Designing a nanobody against an Actinomycetes DUF3618 domain-containing protein

The site on this target, a DUF3618 domain-containing protein from Actinomycetes, sets two kinds of chemistry side by side. One stretch is rich in acidic side chains, while a neighbouring helix offers leucine, valine and exposed glycines, with an arginine near one end. A binder has to cover the nonpolar surface without leaving buried charges short of partners.

Target sequence, possibly one domain of the protein: MRSLGQGPVTGGEEDPRVTELRTAVSRLRRELAALRADFPDRATAEEELAALAAMTCEGVPEIPRLRGSLLVLAGAIGSMSALSGALRAVRAAVDLFGAPARRGQESRPRPDHSSDANSPRS

Starting nanobody: ELQLVESGGGLVQAGGSLTVSCAASGFTFSGGVMHWSRQAPGKERELVATINSGGFPNYADTVKGRFTISRDNAKNTLYLQMNSLKPEDTAMYYCARLGPGSYYSSYWGQGTQVTVSG

Modelled complex:
Amino acid sequence: MRSLGQGPVTGGEEDPRVTELRTAVSRLRRELAALRADFPDRATAEEELAALAAMTCEGVPEIPRLRGSLLVLAGAIGSMSALSGALRAVRAAVDLFGAPARRGQESRPRPDHSSDANSPRS
Amino acid sequence: ELQLVESGGGLVQAGGSLTVSCAASGFTFSGGVMHWSRQAPGKERELVATINSGGFPNYADTVKGRFTISRDNAKNTLYLQMNSLKPEDTAMYYCARLGPGSYYSSYWGQGTQVTVSG
């Protein structure tokens, strides 16, 4: 399957989920760097984001590693509302790995009508 | 030097409840992110709950609504209250404090076994 968000990359084929995760992680890293508010677990958030970014450079990440890093990241950011949108984007990107290949087998590719583009099945 | 000692594990019936606790020592307990993780036989270790230095918790979807993480900074103790236990919750439960780098660089305790019989 090919799609707008799943297109190949220069220099080789990349899993579109990895591309989306890298984009979401980069956004949150930029927004965190721009955030002037101090909070106790800022360094933890920065370190987990760096680990997530590194995973996107090493192929398809292992799902338990992604979920662990996401939970730590979400906990470190806490209720910093300025970052909630970017954090939500990272969570959505991580969730793509925990679902069946949504754009492939389990997304009901069109039994009668197009399926809703809701969250993929678990 | 940070030391983490888990306790409170045991055998429990499905649908039951159990609280595990973790006695921590070290200068950084009140200022760090703590978590509970678990490892079932034949599976990779998975993070189930985190709590940040301000007391803000987060949960894995598999335990959300059933498990509650909390910390008592005066007693240097981390807790995991587990309700509505299922056989799938059977695992070694580990208390941990995040180290530098990422989740996998955590400082881990020795673990406490929780066995849920159905």

Residues are numbered sequentially along each chain, with no antibody numbering scheme. All structures and binding outcomes here come from a predictive model, and none is measured.

At the start, the binder's framework Leu47 and CDR2 Thr50 lie against the nonpolar helix, and CDR1 Val33 rests on target Thr44. CDR2 and CDR3 each reach both parts of the site. Every design is made from the baseline, the best sequence so far, and compared with it. Mutations are always in the binder.

1. Tyr103 to Pro and Tyr104 to Pro alter CDR3 together. Tyr103 covers target Gly68 and Val72 and makes a backbone hydrogen bond to Glu48, while Tyr104 rests on target Arg65. Predicted affinity decreases, and the nanobody can no longer be placed reliably. Proline lacks both an aromatic ring and a backbone NH, and it restricts loop shape, so several causes are plausible.

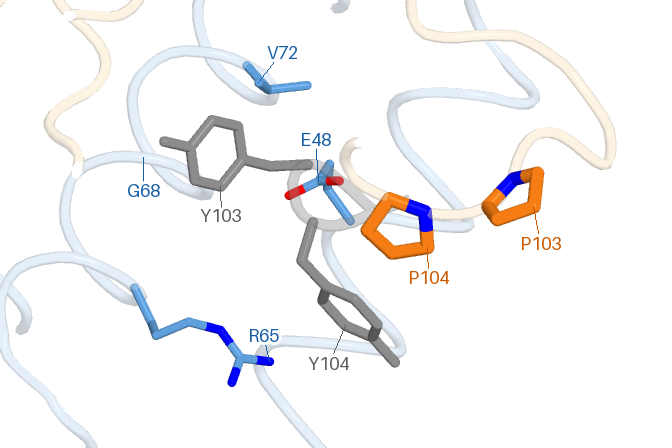
Tyr103 to Pro and Tyr104 to Pro are laid onto the earlier pose, with old side chains gray, new ones orange and target Glu48, Arg65, Gly68 and Val72 blue. Each close-up shows one of several predicted models, with close polar atoms joined by dashes; only those that persist from model to model count as bonds in the text.

2. Leu98 to Phe changes a CDR3 residue that touches target Val72. The predicted effect is strongly negative. With no trustworthy pose, there are no new contacts to read, but a rigid ring may be too bulky for this space.

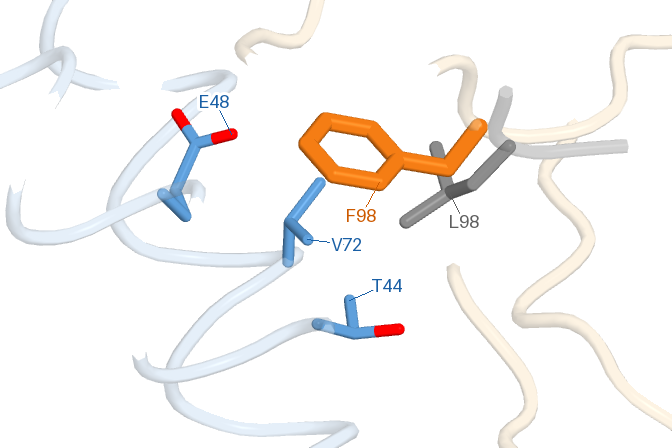
Leu98 to Phe is shown with target Thr44, Glu48 and Val72.

3. Phe56 to Ile replaces a CDR2 ring lying against target Gly78. Predicted affinity is essentially unchanged, and the baseline keeps Phe56. The isoleucine makes no lasting contact with the target, which suggests that the ring's contact contributes little.

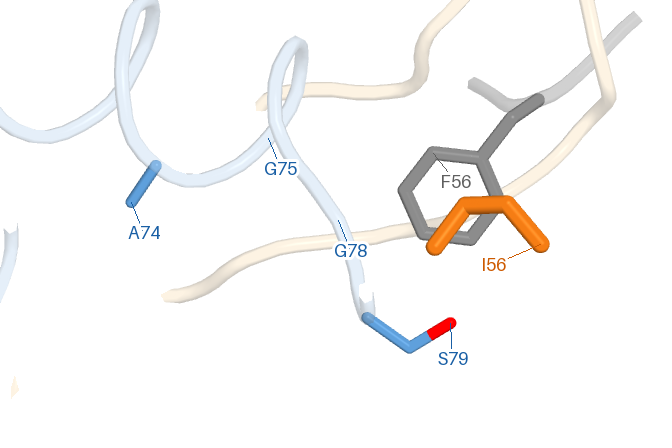
Phe56 to Ile appears beside target Ala74, Gly75, Gly78 and Ser79.

4. Ser53 to Thr in CDR2 is paired with Leu98 to Asn in CDR3. Ser53 hydrogen-bonds to target Asp41 through both backbone and side chain, and Leu98 touches target Val72. Predicted affinity is much higher, and this design becomes the baseline. Thr53 keeps both bonds and adds packing against Asp41, while Asn98 gains a hydrogen bond to target Glu48. Threonine's extra methyl may tighten the fit, and an amide probably suits the nearby carboxylate better than a hydrocarbon does. Neither mutation is tested alone, so the credit cannot be divided.

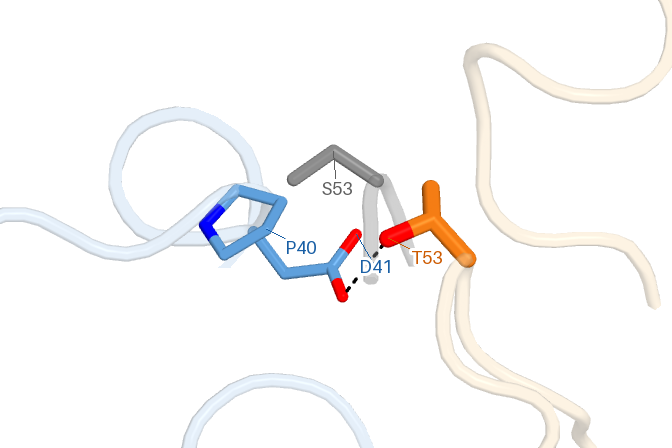
Ser53 to Thr is shown with target Pro40 and Asp41.

5. Gly101 to Tyr and Tyr104 to Arg both fall in CDR3. In the baseline, Gly101 only grazes target Glu47 and Glu48, and Tyr104 leans on target Arg65. The result is a poorer predicted binder. Tyr101 merely brushes target Glu47 and Ala51, Arg104 puts a positive charge near Arg65, and binder Thr53 shifts its packing from target Asp41 to Pro40. Charge repulsion is a plausible contributor, though it is not isolated.

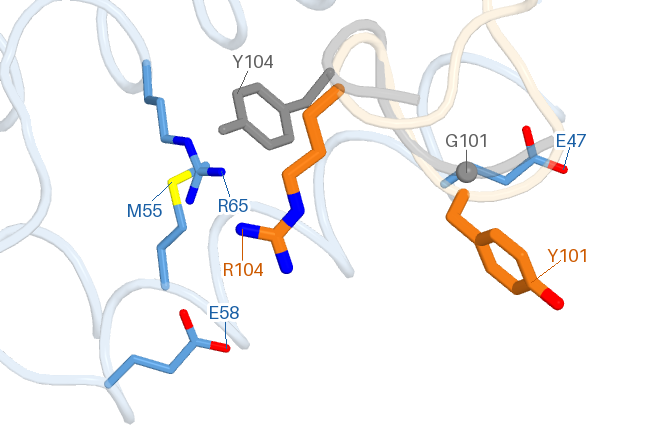
Tyr104 to Arg and Gly101 to Tyr appear with target Glu47, Met55, Glu58 and Arg65.

6. Tyr103 to Leu changes a residue that now touches target Glu48, Arg65, Gly68, Ser69 and Val72, with hydrogen bonds to Glu48 and the backbone of Pro64. Predicted affinity is lower. Leucine retains the backbone bond to Glu48 and the packing on Gly68 and Val72, but loses the rest. It probably fills this surface less well than a flat ring, and a regained bond from binder Thr50 to the target Leu71 backbone does not compensate.

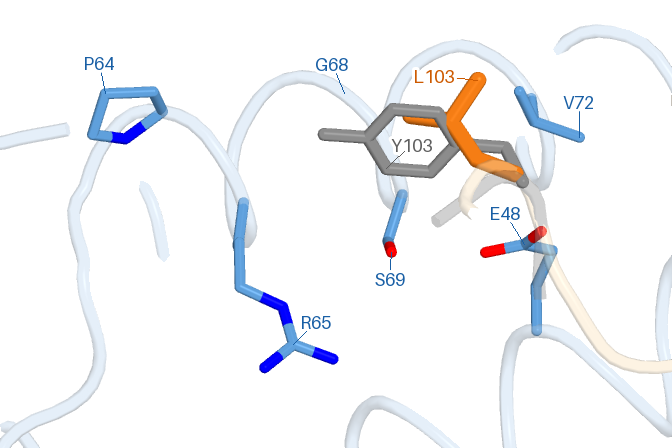
Tyr103 to Leu is shown among target Glu48, Pro64, Arg65, Gly68, Ser69 and Val72.

7. Thr53 to His replaces the residue that is doubly hydrogen-bonded to target Asp41. Predicted affinity decreases sharply. Histidine rests on target Pro40 and makes neither bond, while binder Tyr103 loses touch with target Pro64, Arg65 and Ser69. The likely reason is that a small hydroxyl side chain can meet the carboxylate together with its own backbone, a geometry the ring cannot copy.

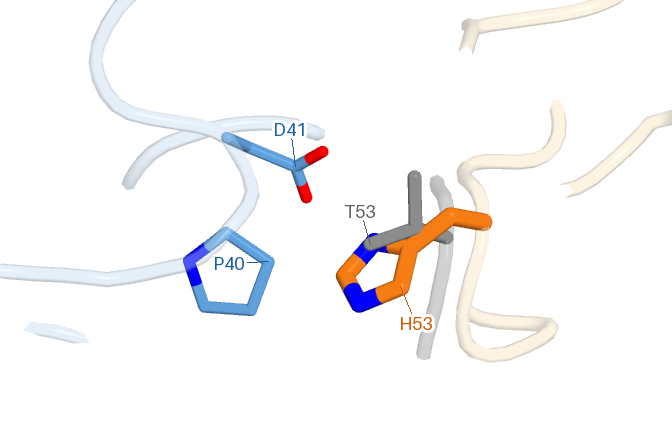
Thr53 to His appears beside target Pro40 and Asp41.

8. Tyr104 to Gly removes the side chain that lies on target Arg65. The predicted effect is negative. Glycine holds no stable contact, and binder Tyr103 loses its bond to target Pro64. Aromatic rings pair well with arginine, so the lost packing, perhaps with a looser loop, could account for the result.

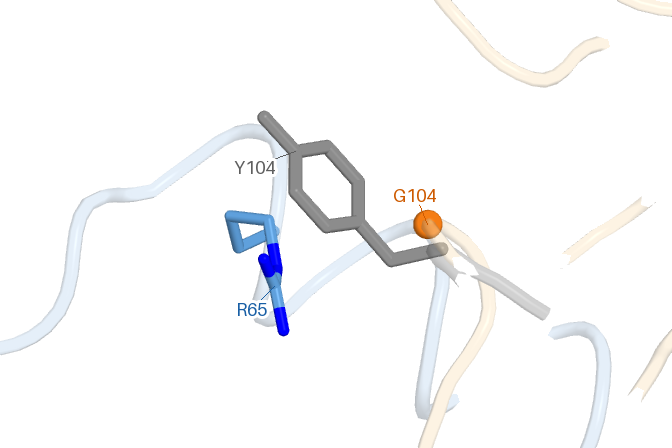
Tyr104 to Gly is shown with target Arg65.

9. Tyr104 to Ser exchanges the same ring on target Arg65 for a short hydroxyl side chain. This too is a poorer predicted binder. Serine only skims target Met55, Arg65 and Ser69, and binder Thr53 and Tyr103 each lose some contact. A hydroxyl alone apparently cannot stand in for tyrosine.

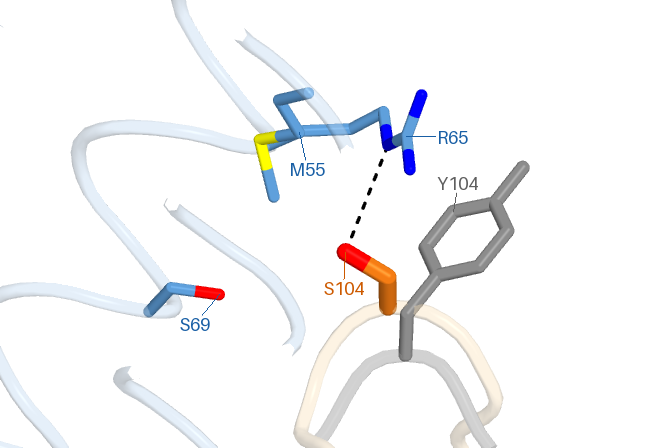
Tyr104 to Ser appears with target Met55, Arg65 and Ser69.

10. Ser102 to Asp changes a CDR3 residue in faint contact with target Glu48 and Ala51. Predicted affinity decreases. Yet aspartate packs against Ala51 and forms a salt bridge with target Arg65, so the contacts do not explain the outcome. Crowding, or the cost of a negative charge near Glu48, may outweigh them.

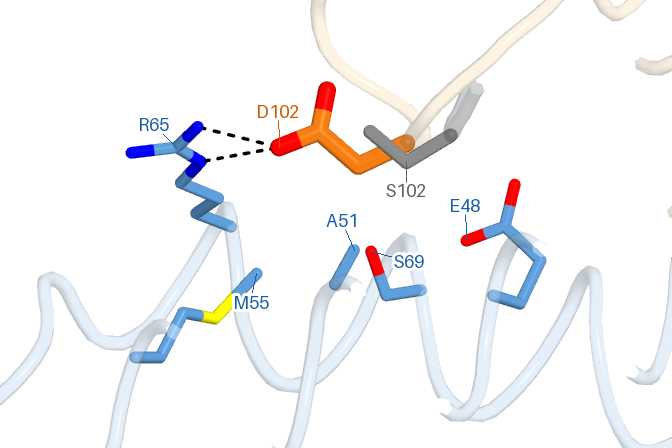
Ser102 to Asp is shown with target Glu48, Ala51, Met55, Arg65 and Ser69.

11. Thr53 to Arg and Tyr104 to Glu replace the partners of target Asp41 and Arg65, respectively, with residues of opposite charge to each. Predicted affinity is lower. Glu104 does form a salt bridge with Arg65, but Arg53 hardly contacts Asp41, and both hydrogen bonds there disappear. Matching charges seemingly cannot make up for the lost fit, although either mutation could be responsible.

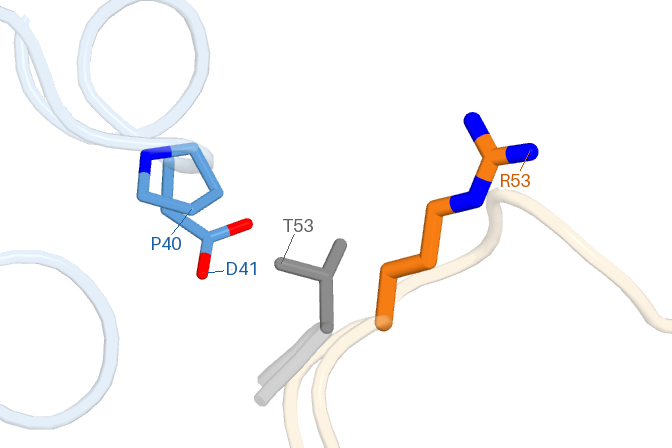
Thr53 to Arg appears with target Pro40 and Asp41.

12. Phe56 to Leu comes with Ser102 to Thr. In this baseline Phe56 has no persistent target contact, and Ser102 lightly touches target Glu48 and Ala51. The pair gives a much poorer predicted binder. Leu56 meets target Gly78 and Thr102 presses on Ala51, while binder Tyr103 loses its contacts with target Pro64, Arg65 and Ser69. A branched residue at 102 may strain CDR3, but a cost from Leu56 cannot be excluded.

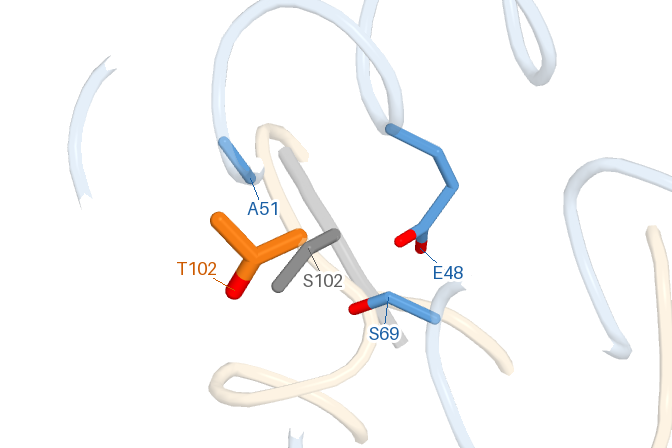
Ser102 to Thr is shown beside target Glu48, Ala51 and Ser69.

13. Tyr103 to Asn puts a small amide in place of the ring that spans target Glu48 and the helix from Pro64 to Val72. The predicted effect is negative. Asparagine finds no steady partner and the nanobody shifts, bringing binder Val33 onto target Asp41 and taking binder Tyr104 off target Arg65. This suggests that nonpolar bulk at 103 helps to set the pose.

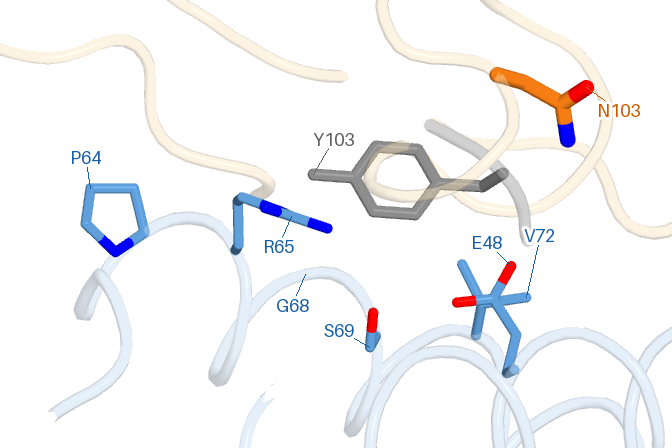
Tyr103 to Asn appears among target Glu48, Pro64, Arg65, Gly68, Ser69 and Val72.

14. Tyr103 to Leu and Tyr104 to Trp change the ring over target Gly68 and Val72 and the ring on target Arg65. Predicted affinity is lower than the baseline's. Leu103 makes the same reduced contacts as in design 6, while Trp104 stays on Arg65 and adds a hydrogen bond to target Ser69. Tryptophan does not rescue the leucine design, and its effect alone is unknown.

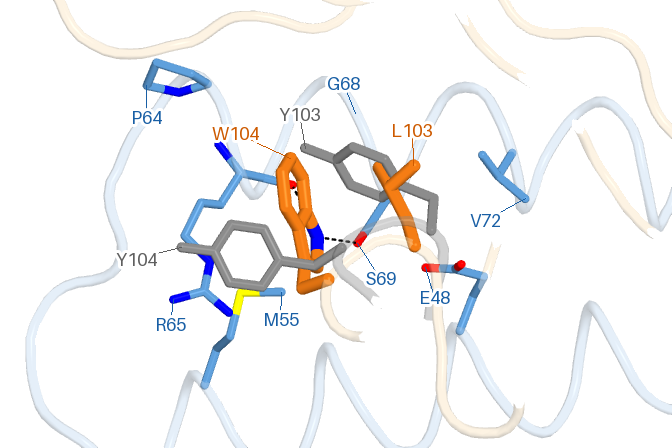
Tyr103 to Leu and Tyr104 to Trp are shown with target residues including Glu48, Arg65, Gly68, Ser69 and Val72.

15. Ser102 to Gly removes a side chain that just reaches target Glu48 and Ala51. Predicted affinity increases, and the mutation joins the baseline. Glycine touches those residues just as lightly, but binder Asn98 now also packs against target Val72. Binder Tyr103 gives up its contacts with target Pro64, Arg65 and Ser69, so these appear dispensable. The contacts alone do not explain the gain. Glycine may let the loop settle more comfortably, which would fit the poorer predictions for designs with Asp or Thr here.

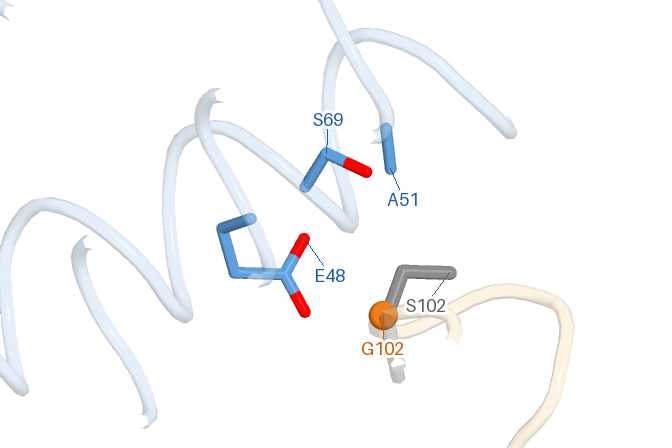
Ser102 to Gly appears beside target Glu48, Ala51 and Ser69.

16. Thr53 to Trp and Asn58 to Leu both alter CDR2. Thr53 bonds to and packs against target Asp41, whereas Asn58 grazes target Leu71, Ala74 and Gly75. Predicted affinity is far lower. Trp53 lies on target Pro40 and keeps only the backbone bond to Asp41, while Leu58 covers Ala74 and Gly75. Loss of the hydroxyl at 53 is a likely cause, in line with design 7, though Leu58 may contribute.

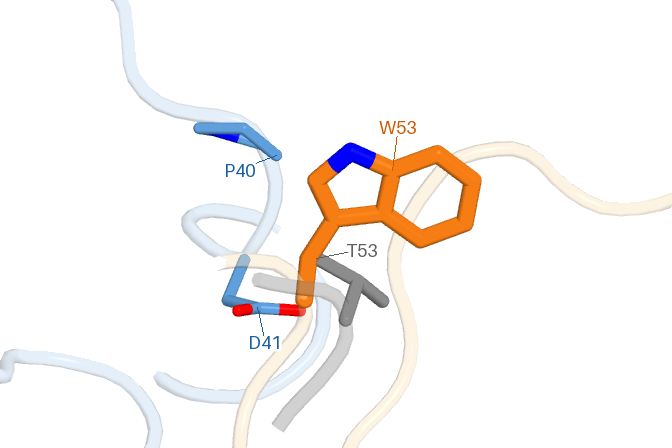
Thr53 to Trp is shown with target Pro40 and Asp41.

The best design overall is design 15, which carries Ser53 to Thr, Leu98 to Asn and Ser102 to Gly. It is a far better predicted binder than the starting nanobody, and its interface is modelled with confidence.

Final sequence: ELQLVESGGGLVQAGGSLTVSCAASGFTFSGGVMHWSRQAPGKERELVATINTGGFPNYADTVKGRFTISRDNAKNTLYLQMNSLKPEDTAMYYCARNGPGGYYSSYWGQGTQVTVSG

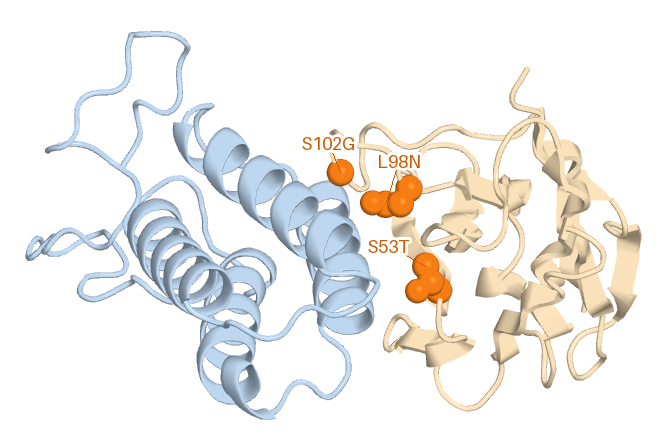
The final complex has the target in pale blue and the binder in pale orange, with side chains that differ from the start as orange spheres.

The predictions favor a binder that meets the target's acids with small, neutral hydrogen-bond donors: Thr53 for target Asp41, and Asn98 and the backbone of Tyr103 for target Glu48. They favor tyrosine at 103, over target Gly68 and Val72, and at 104, against target Arg65, with glycine preceding them at 102. Binder Leu47 and Thr50 cover the surface around target Leu71 but are untested, and position 56 seems to contribute little.

The changes to avoid, by these predictions, are bulky residues at 53 or 98, larger side chains at 102, loss of either tyrosine and, probably, a positive charge beside target Arg65. Neither design that adds a salt bridge to Arg65 raises predicted affinity, so shape and hydrogen-bond geometry appear to count for more here than charge pairing.